# Shaping a minibinder against a transcriptional regulator

The target is a transcriptional regulator, or possibly one domain of it. Its binding site is largely helical, with hydrophobic side chains bordered by polar and charged ones.

Target sequence: MNMEEQNKQLEPTKSELEILQVLWEKGPSTVRTVNDELLKQKDVNYTTTLKLMQIMADKNILKRDESQMKHIYSVVEEEQDTKAHLLNKFVDAMYKGSASKLVMQLLGNKKTSQQDLQDIKDLLNKLEE

Starting minibinder, 63 residues: SSASMSARERRIDRGFRSGLAALIAREVREARERGESPNSPSFLRRLRRPIYDLGFVFWAALQ

The two are predicted to dock like this:
Amino acid sequence: MNMEEQNKQLEPTKSELEILQVLWEKGPSTVRTVNDELLKQKDVNYTTTLKLMQIMADKNILKRDESQMKHIYSVVEEEQDTKAHLLNKFVDAMYKGSASKLVMQLLGNKKTSQQDLQDIKDLLNKLEE
Amino acid sequence: SSASMSARERRIDRGFRSGLAALIAREVREARERGESPNSPSFLRRLRRPIYDLGFVFWAALQ
Repeated sequence: MNMEEQNKQLEPTKSELEILQVLWEKGPSTVRTVNDELLKQKDVNYTTTLKLMQIMADKNILKRDESQMKHIYSVVEEEQDTKAHLLNKFVDAMYKGSASKLVMQLLGNKKTSQQDLQDIKDLLNKLEE
Repeated sequence: SSASMSARERRIDRGFRSGLAALIAREVREARERGESPNSPSFLRRLRRPIYDLGFVFWAALQ
């Protein structure tokens, strides 16, 4: 797998994010369970959800347990790790990396100060200008 | 640069930065109401989840 394919696997589409949210909330689930949850928010047919979850398993975003007739899908990466990756990609896409280092330093710094918090606010205000 | 951002991207940028500022202000206020220092490691770790959740929402909007 080359770097571009690896990056695609780390950038779920909007529909894939919706499926991840269901699996984060419900835990390992069948396609039927995921589709029933999605139907609470939008009109989506079973076949579309099935196809997308199969694609996500092929991309190693989900893993599939085939030991039973109804396959059970679970997430490969934990919710907070995925959200951290997506935050980094969001900041890189929107700000070309300039803000991402400060945000990640704040989140990872054991002794983040009130000054660090103010610096983030100032950065965001400067970017709005 | 801001010159290369689309109108949609500028809306997302404004929303994210506004949401982040509001989130930080609320968390600082709540920490102080409970007597917790906003410099404490536990406070800063608590910020992580809301910031990650905010980023998730705006990443989805960017898609």

The binder's two helices meet the target around its Leu87, Phe90 and Met94. All structures and binding outcomes here are computed, not measured.

Each step changes the baseline, the best design so far, and its changes carry forward only if they improve on it. Changes always refer to the binder.

## Step 1: R32L, P41Y, L44T, L62V

Binder Leu62, at the end of helix 2, rests on target Phe90 and Met94. The other positions make no lasting contact. Which binds more strongly, variant or baseline?

Prediction: The baseline, by far. The variant cannot be placed reliably on the target. Valine may be too short to reach the hydrophobic patch, although the other changes could disturb the binder's fold.

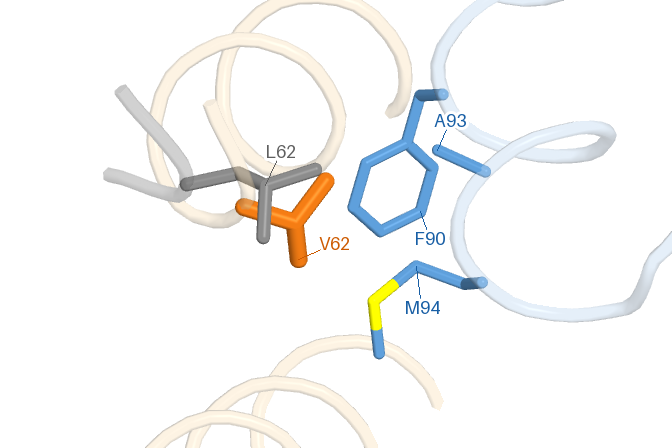
L62V overlaid on the baseline pose, with the old side chain gray, the new one orange, and target Phe90, Ala93 and Met94 blue. Only one of the repeated predictions is pictured each time, with dashes for its possible hydrogen bonds; the discussion ignores those that don't recur across predictions.

## Step 2: D13K, R17A, A25K

In binder helix 1, Asp13 hydrogen-bonds to target Tyr95, Arg17 grazes that residue, and Ala25 has no steady partner. Do these changes help or hurt?

Prediction: They help, and this becomes the baseline. Lys13 lies against target Met94 and Tyr95 and hydrogen-bonds to both, Ala17 meets target Gln105, and Lys25 stays free. Removing the bulky arginine may let the helix settle closer, but no single change can be credited.

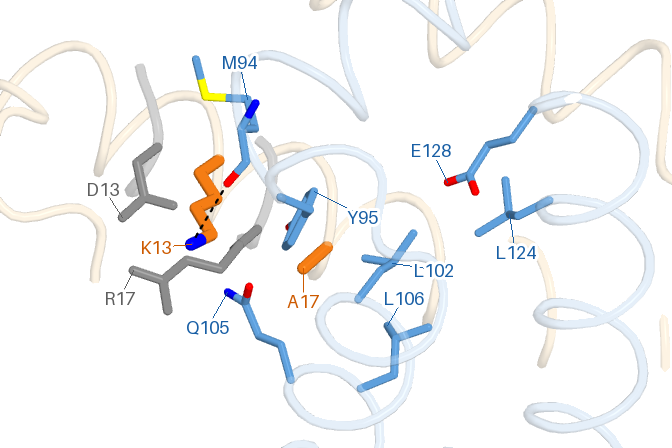
R17A and D13K near target Met94, Tyr95 and Gln105.

## Step 3: F16M, A17L, L20A, L62M

Binder Phe16 sits against target Leu87, Phe90 and Leu102. Ala17 touches target Gln105, Leu20 covers target Leu102 and Leu106, and Leu62 meets target Phe90 and Met94. Does recognition improve?

Prediction: No, it worsens greatly, and no dependable pose emerges. Losing an aromatic ring and shortening a leucine probably hollows out the hydrophobic face.

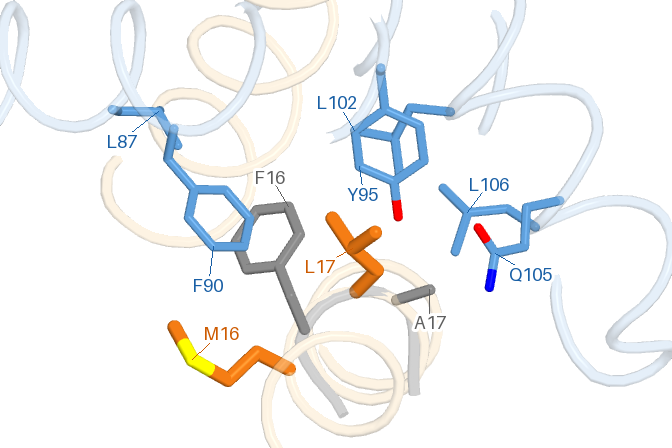
F16M and A17L overlaid on the baseline pose, near target Phe90, Leu102 and Gln105.

## Step 4: I12V, F16L, R48L, Q63S

Binder Ile12 and Phe16 share target Phe90. Arg48 brushes target Lys126, and the terminal Gln63 skims target Pro12 and Leu17. Do these changes make a weaker binder?

Prediction: Yes, much weaker, with its placement uncertain. Valine and leucine remain hydrophobic but are smaller, which suggests that volume matters around target Phe90.

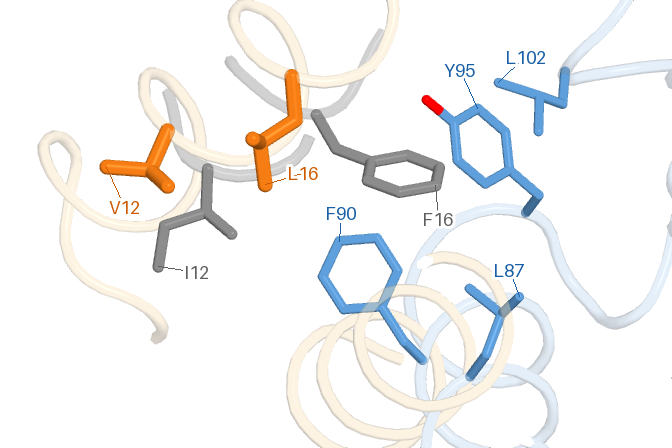
F16L and I12V overlaid on the baseline pose, near target Leu87 and Phe90.

## Step 5: K13N, Y52E, W59Y

Binder Lys13 engages target Met94 and Tyr95. In helix 2, Tyr52 covers target Gln80, Lys83, Ala84 and Leu87, while Trp59 covers target Glu11, Leu86, Lys89 and Phe90. Does the variant retain less affinity?

Prediction: Yes, it retains less. Asn13 loses the hydrogen bond to target Met94, Glu52 keeps only target Lys83 and Ala84, and Tyr59 trades target Glu11 and Lys89 for Leu17. A charged glutamate may suit the partly hydrophobic surface poorly, though its effect is not isolated.

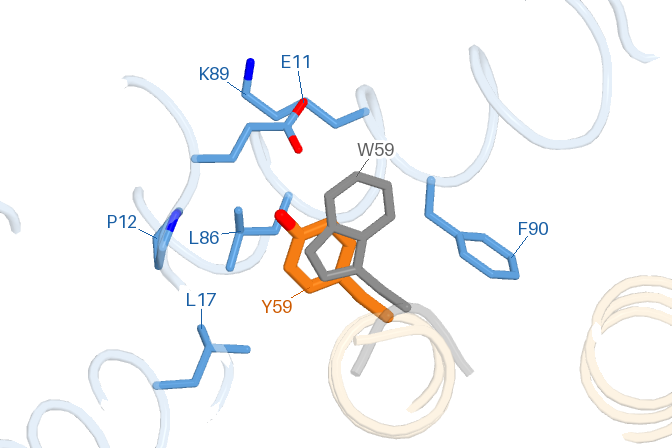
W59Y among target Leu17, Leu86, Lys89 and Phe90.

## Step 6: V28H, L44Y, Y52L, F56L

Binder Phe56 nestles among target Leu17, Gln21, Trp24, Lys83 and Leu86, and Tyr52 lies along the target helix from Gln80 to Leu87. Val28 and Leu44 lack steady partners. Is binding preserved, improved or reduced?

Prediction: Preserved, so the baseline stays. Leu52 holds target Lys83 and Ala84, Leu56 holds target Leu17, Trp24 and Lys83, and His28 and Tyr44 add little contact. Binder Arg49 gains a salt bridge to target Glu79 but nears the like-charged Lys83. Leucines apparently supply enough hydrophobic surface in this combination.

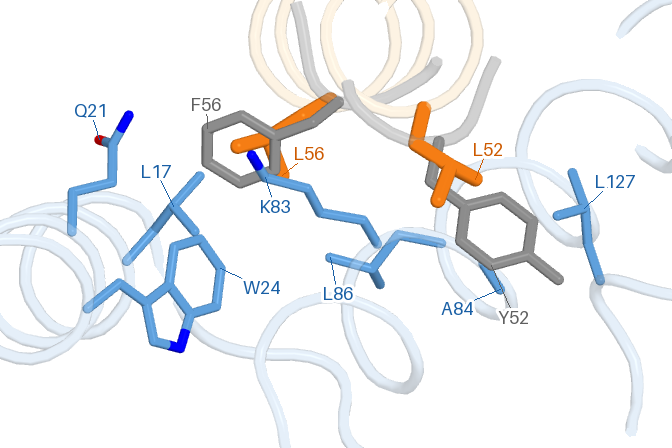
Y52L and F56L near target Leu17, Trp24, Lys83 and Ala84.

## Step 7: K13Q, F16L, R49W, F58L

Binder Phe16 and Phe58 press on target Phe90 from different helices. Lys13 bonds to target Met94 and Tyr95, and Arg49 touches target Gln80. Which binds more strongly, variant or baseline?

Prediction: The baseline, by a wide margin. The variant finds no convincing pose. Removing both rings plausibly undermines the aromatic cluster around target Phe90.

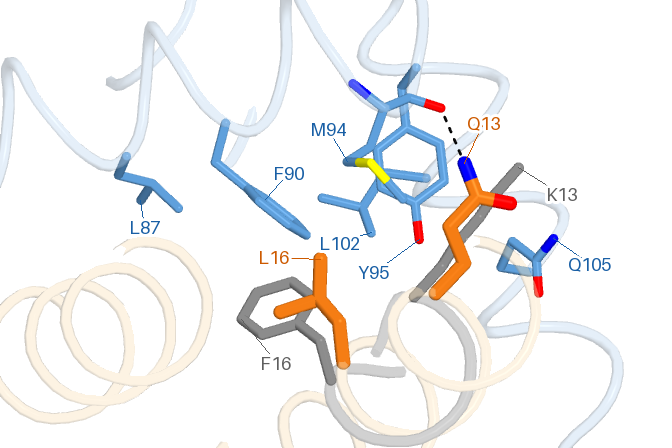
K13Q and F16L near target Phe90, Met94 and Tyr95.

## Step 8: P38K, Y52Q, W59D

Binder Pro38 sits in the connecting loop without a steady partner. Tyr52 and Trp59 cover a surface that includes target Leu86, Leu87 and Phe90. Do these changes help or hurt?

Prediction: They hurt badly, leaving the bound arrangement unresolved. Aspartate is costly to bury against hydrophobic residues, making W59D a likely contributor.

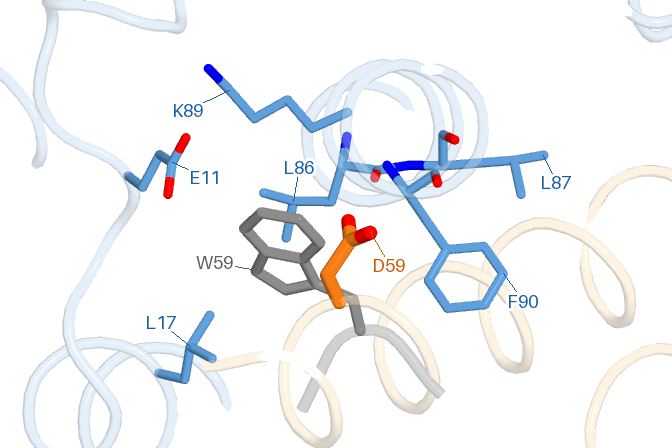
W59D overlaid on the baseline pose, near target Leu86, Lys89 and Phe90.

## Step 9: K13E, A17V, R48N

Binder Lys13 hydrogen-bonds to the backbone of target Met94, Ala17 meets target Gln105, and Arg48 grazes target Lys126. Does the variant recognize the target better?

Prediction: No, far worse. Glu13 still touches target Met94 and Tyr95 but loses that backbone bond. Val17 also reaches target Leu106, and Asn48 has no steady contact. Charged glutamate cannot donate a hydrogen bond as lysine does, and valine may crowd the helix, so either could contribute.

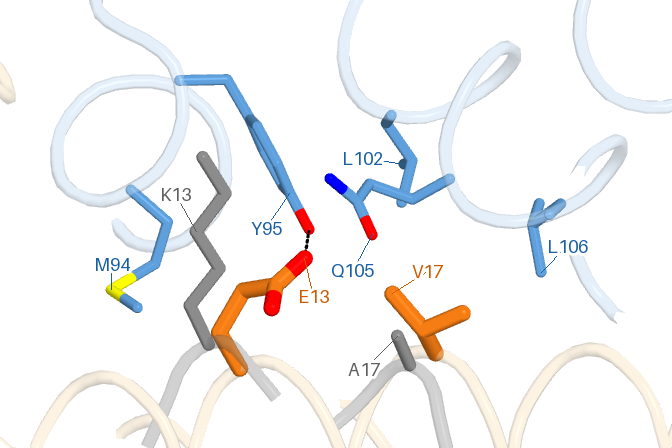
K13E and A17V near target Met94, Tyr95, Gln105 and Leu106.

## Step 10: N39Q, L44I, F56I

Binder Asn39 and Leu44 make no lasting contact, whereas Phe56 occupies the patch around target Leu17 and Trp24. Is this variant a weaker binder?

Prediction: Yes, far weaker. Ile56 loses target Gln21 and Trp24, although Ile44 gains target Leu123 and Lys126. Leucine at position 56 keeps target Trp24 in step 6, so isoleucine's branching near the backbone may give it an unsuitable shape.

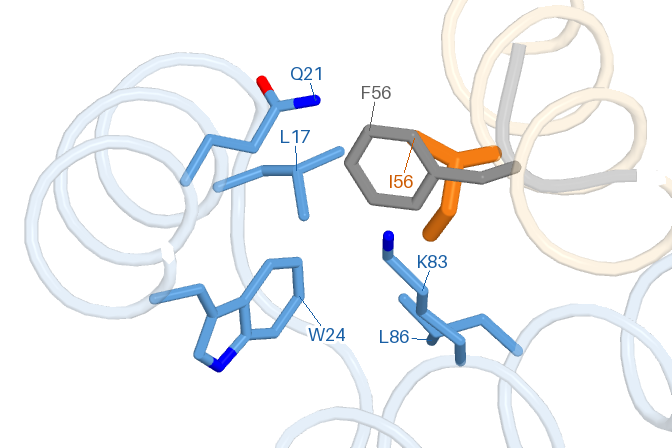
F56I among target Leu17, Gln21, Trp24, Lys83 and Leu86.

## Step 11: A21S, L44D, R48A, R49Q

Binder Ala21 skims target Leu106, Arg48 brushes target Lys126, Arg49 rests on target Gln80, and Leu44 has no steady partner. Does the variant hold less affinity?

Prediction: Yes, much less. Asp44 forms a salt bridge with target Lys126 and Gln49 hydrogen-bonds to target Gln80, while Ser21 and Ala48 make only glancing contact. These contacts do not explain the loss.

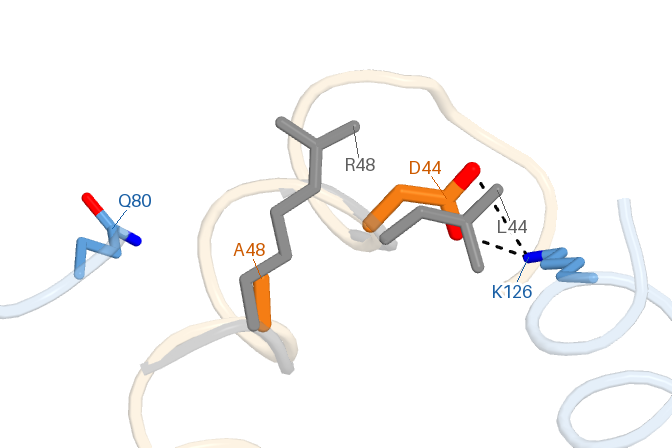
L44D and R48A near target Gln80 and Lys126, with the baseline overlaid on the variant's pose.

## Step 12: F16V, A17V, L44A, R49V

Binder Phe16 spans target Leu87, Phe90 and Leu102. Ala17 and Arg49 touch target Gln105 and Gln80 respectively, and Leu44 is unengaged. Is binding preserved, improved or reduced?

Prediction: Sharply reduced. Val16 reaches only target Phe90. Val17 adds target Leu106 and Val49 keeps target Gln80, while binder Met5 loses target Met94. Valine is probably too small to fill the space that phenylalanine occupies.

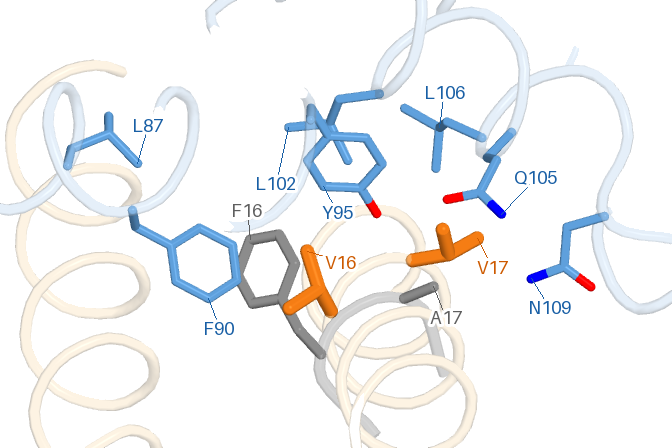
A17V and F16V near target Leu87, Phe90, Leu102 and Gln105.

## Step 13: E9I, A17M, L20H, L44K

Along binder helix 1, Glu9 touches target Met94, Ala17 meets target Gln105, and Leu20 lies on target Leu102 and Leu106. Leu44 has no regular partner. Which binds more strongly, variant or baseline?

Prediction: The baseline, by a long way. The variant has no well-defined pose. Polar histidine may sit poorly against the target's leucines, and methionine may overfill alanine's place.

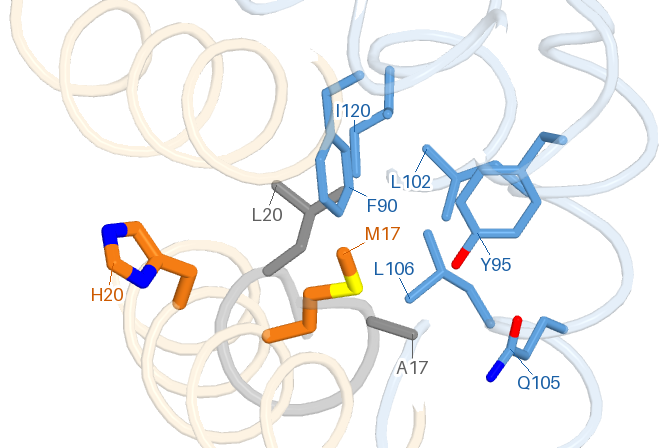
A17M and L20H overlaid on the baseline pose, near target Leu102, Gln105 and Leu106.

## Step 14: A17P, V28N, R48M, R49K

Binder Ala17 faces target Gln105 from the middle of helix 1. Arg48 grazes target Lys126, Arg49 meets target Gln80, and Val28 makes no lasting contact. Do these changes help or hurt?

Prediction: They hurt greatly, and the binder shifts on the target. Pro17 loses its contact, Met48 lands on target Leu87, and Lys49 only skims target Gln80. Proline lacks the backbone hydrogen-bond donor that a helix needs, so it probably distorts helix 1.

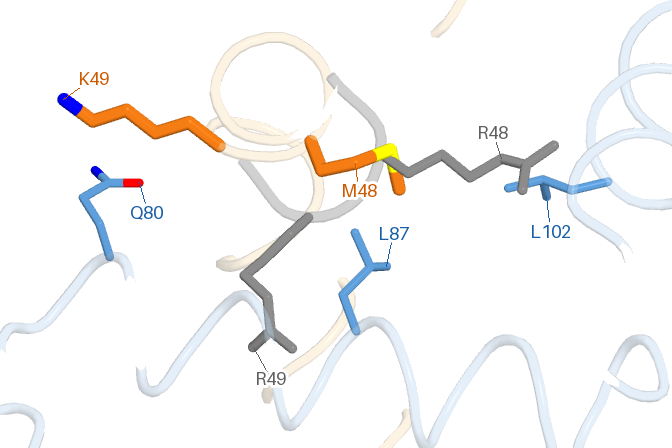
R48M and R49K near target Gln80 and Leu87, with the baseline overlaid on the variant's pose.

## Step 15: S2Q, I24L, V28H, Q63F

Binder Ile24 rests on target Ile120, and Val28 is unengaged. At the chain ends, Ser2 brushes target Lys96 and Gln63 skims target Pro12 and Leu17. Does recognition improve?

Prediction: No, it worsens. Gln2 loses its light contact, yet Leu24 adds target Asp116, His28 reaches target Gln115, and Phe63 lies on target Lys14 and Leu17. The contacts offer no clear reason for the decline.

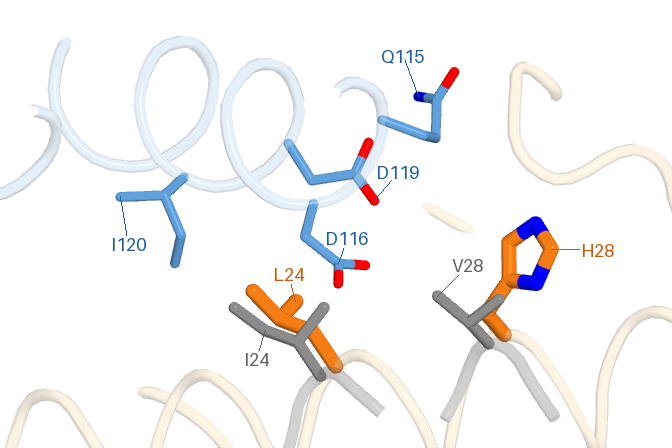
I24L and V28H near target Gln115, Asp116 and Ile120.

## Step 16: L20H, A21M, F56L

Binder Leu20 covers target Leu102 and Leu106, Ala21 grazes the latter, and Phe56 sits by target Leu17 and Trp24. Do these changes weaken binding?

Prediction: Yes, severely, and no reliable complex emerges. F56L is tolerated in step 6, so suspicion falls on helix 1, especially histidine facing a hydrophobic patch, though A21M may contribute.

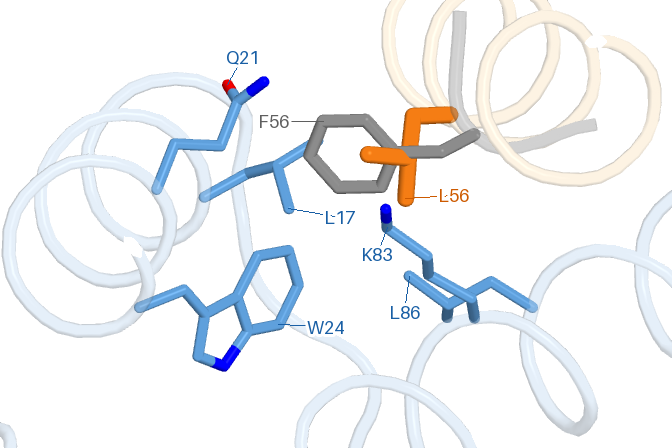
F56L among target Leu17, Trp24, Lys83 and Leu86.

## Step 17: L44Q, L47V, R49M, Y52T

Binder Tyr52 spans target Gln80, Lys83, Ala84 and Leu87. Arg49 also touches target Gln80, Leu47 brushes target Leu123, and Leu44 lacks a steady partner. Does the variant retain less affinity?

Prediction: Yes, far less. Thr52 hydrogen-bonds to target Gln80 but loses target Leu87. Met49 keeps its contact, and Gln44 and Val47 settle against target Leu123. The tolerated Leu52 also loses target Leu87, so threonine's polarity or weak helix preference seems a likelier cause, if position 52 is responsible.

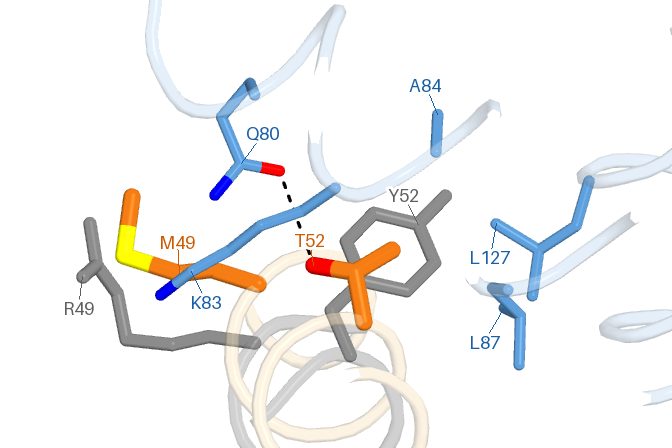
Y52T and R49M near target Gln80, Lys83, Ala84 and Leu87.

## Step 18: R14D, S18D, A21L, W59Y

Binder Arg14 and Ala21 lightly touch target Gln105 and Leu106 respectively, and Ser18 has no steady partner. Trp59 covers target Glu11, Leu86, Lys89 and Phe90. Is binding preserved, improved or reduced?

Prediction: Improved, and this becomes the baseline. Asp14 hydrogen-bonds to target Gln105 and Asp18 to target Asn109, which Leu21 also touches. Tyr59 exchanges target Glu11 for Leu17, and binder Lys25 now forms a salt bridge with target Asp116. The polar network along helix 1 plausibly supplies the gain, though no change is tested alone.

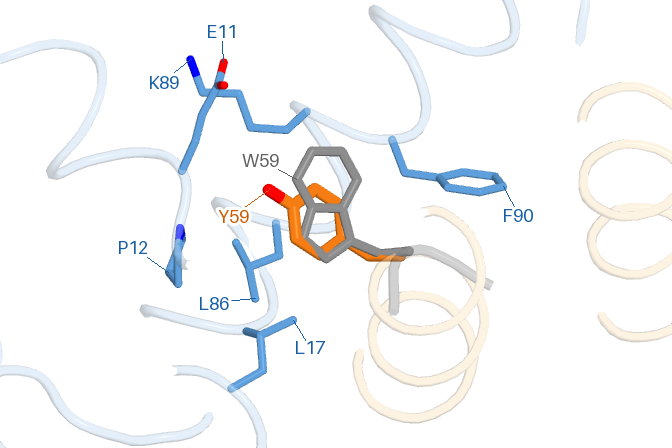
W59Y near target Glu11, Leu17, Leu86, Lys89 and Phe90.

## The resulting design

The best design is that of step 18, which adds R14D, S18D, A21L and W59Y to D13K, R17A and A25K from step 2. It is predicted to bind better than the start, with a confidently modelled interface.

Final sequence: SSASMSARERRIKDGFADGLLALIKREVREARERGESPNSPSFLRRLRRPIYDLGFVFYAALQ

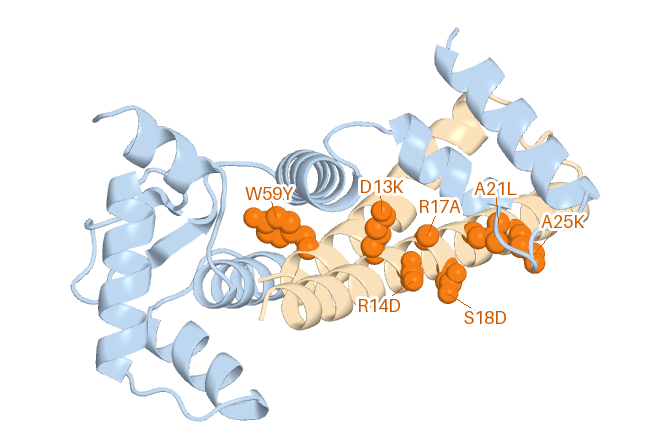
The final complex, with the target pale blue, the binder pale orange, and side chains that differ from the start as orange spheres.

## What this target wants

The predictions favor a hydrophobic core around target Phe90, supplied by binder Ile12, Phe16, Phe58, Leu62 and an aromatic residue at 59, with Leu20 covering target Leu102 and Leu106. Every variant replacing Phe16 or Leu20 fares far worse, though always alongside other changes. Binder positions 52 and 56 accept their original rings or, in one combination, leucines.

Around that core, the favored binder has lysine at 13 for the backbone of target Met94, a small alanine at 17, aspartates at 14 and 18 for target Gln105 and Asn109, and lysine at 25 for target Asp116.

The predictions argue against shrinking the core, placing acidic residues at binder positions 52 or 59, putting isoleucine at 56, or using proline or larger side chains at 17. Extra contacts at the rim appear worthwhile only while the core stays filled, and even then they do not guarantee stronger predicted binding.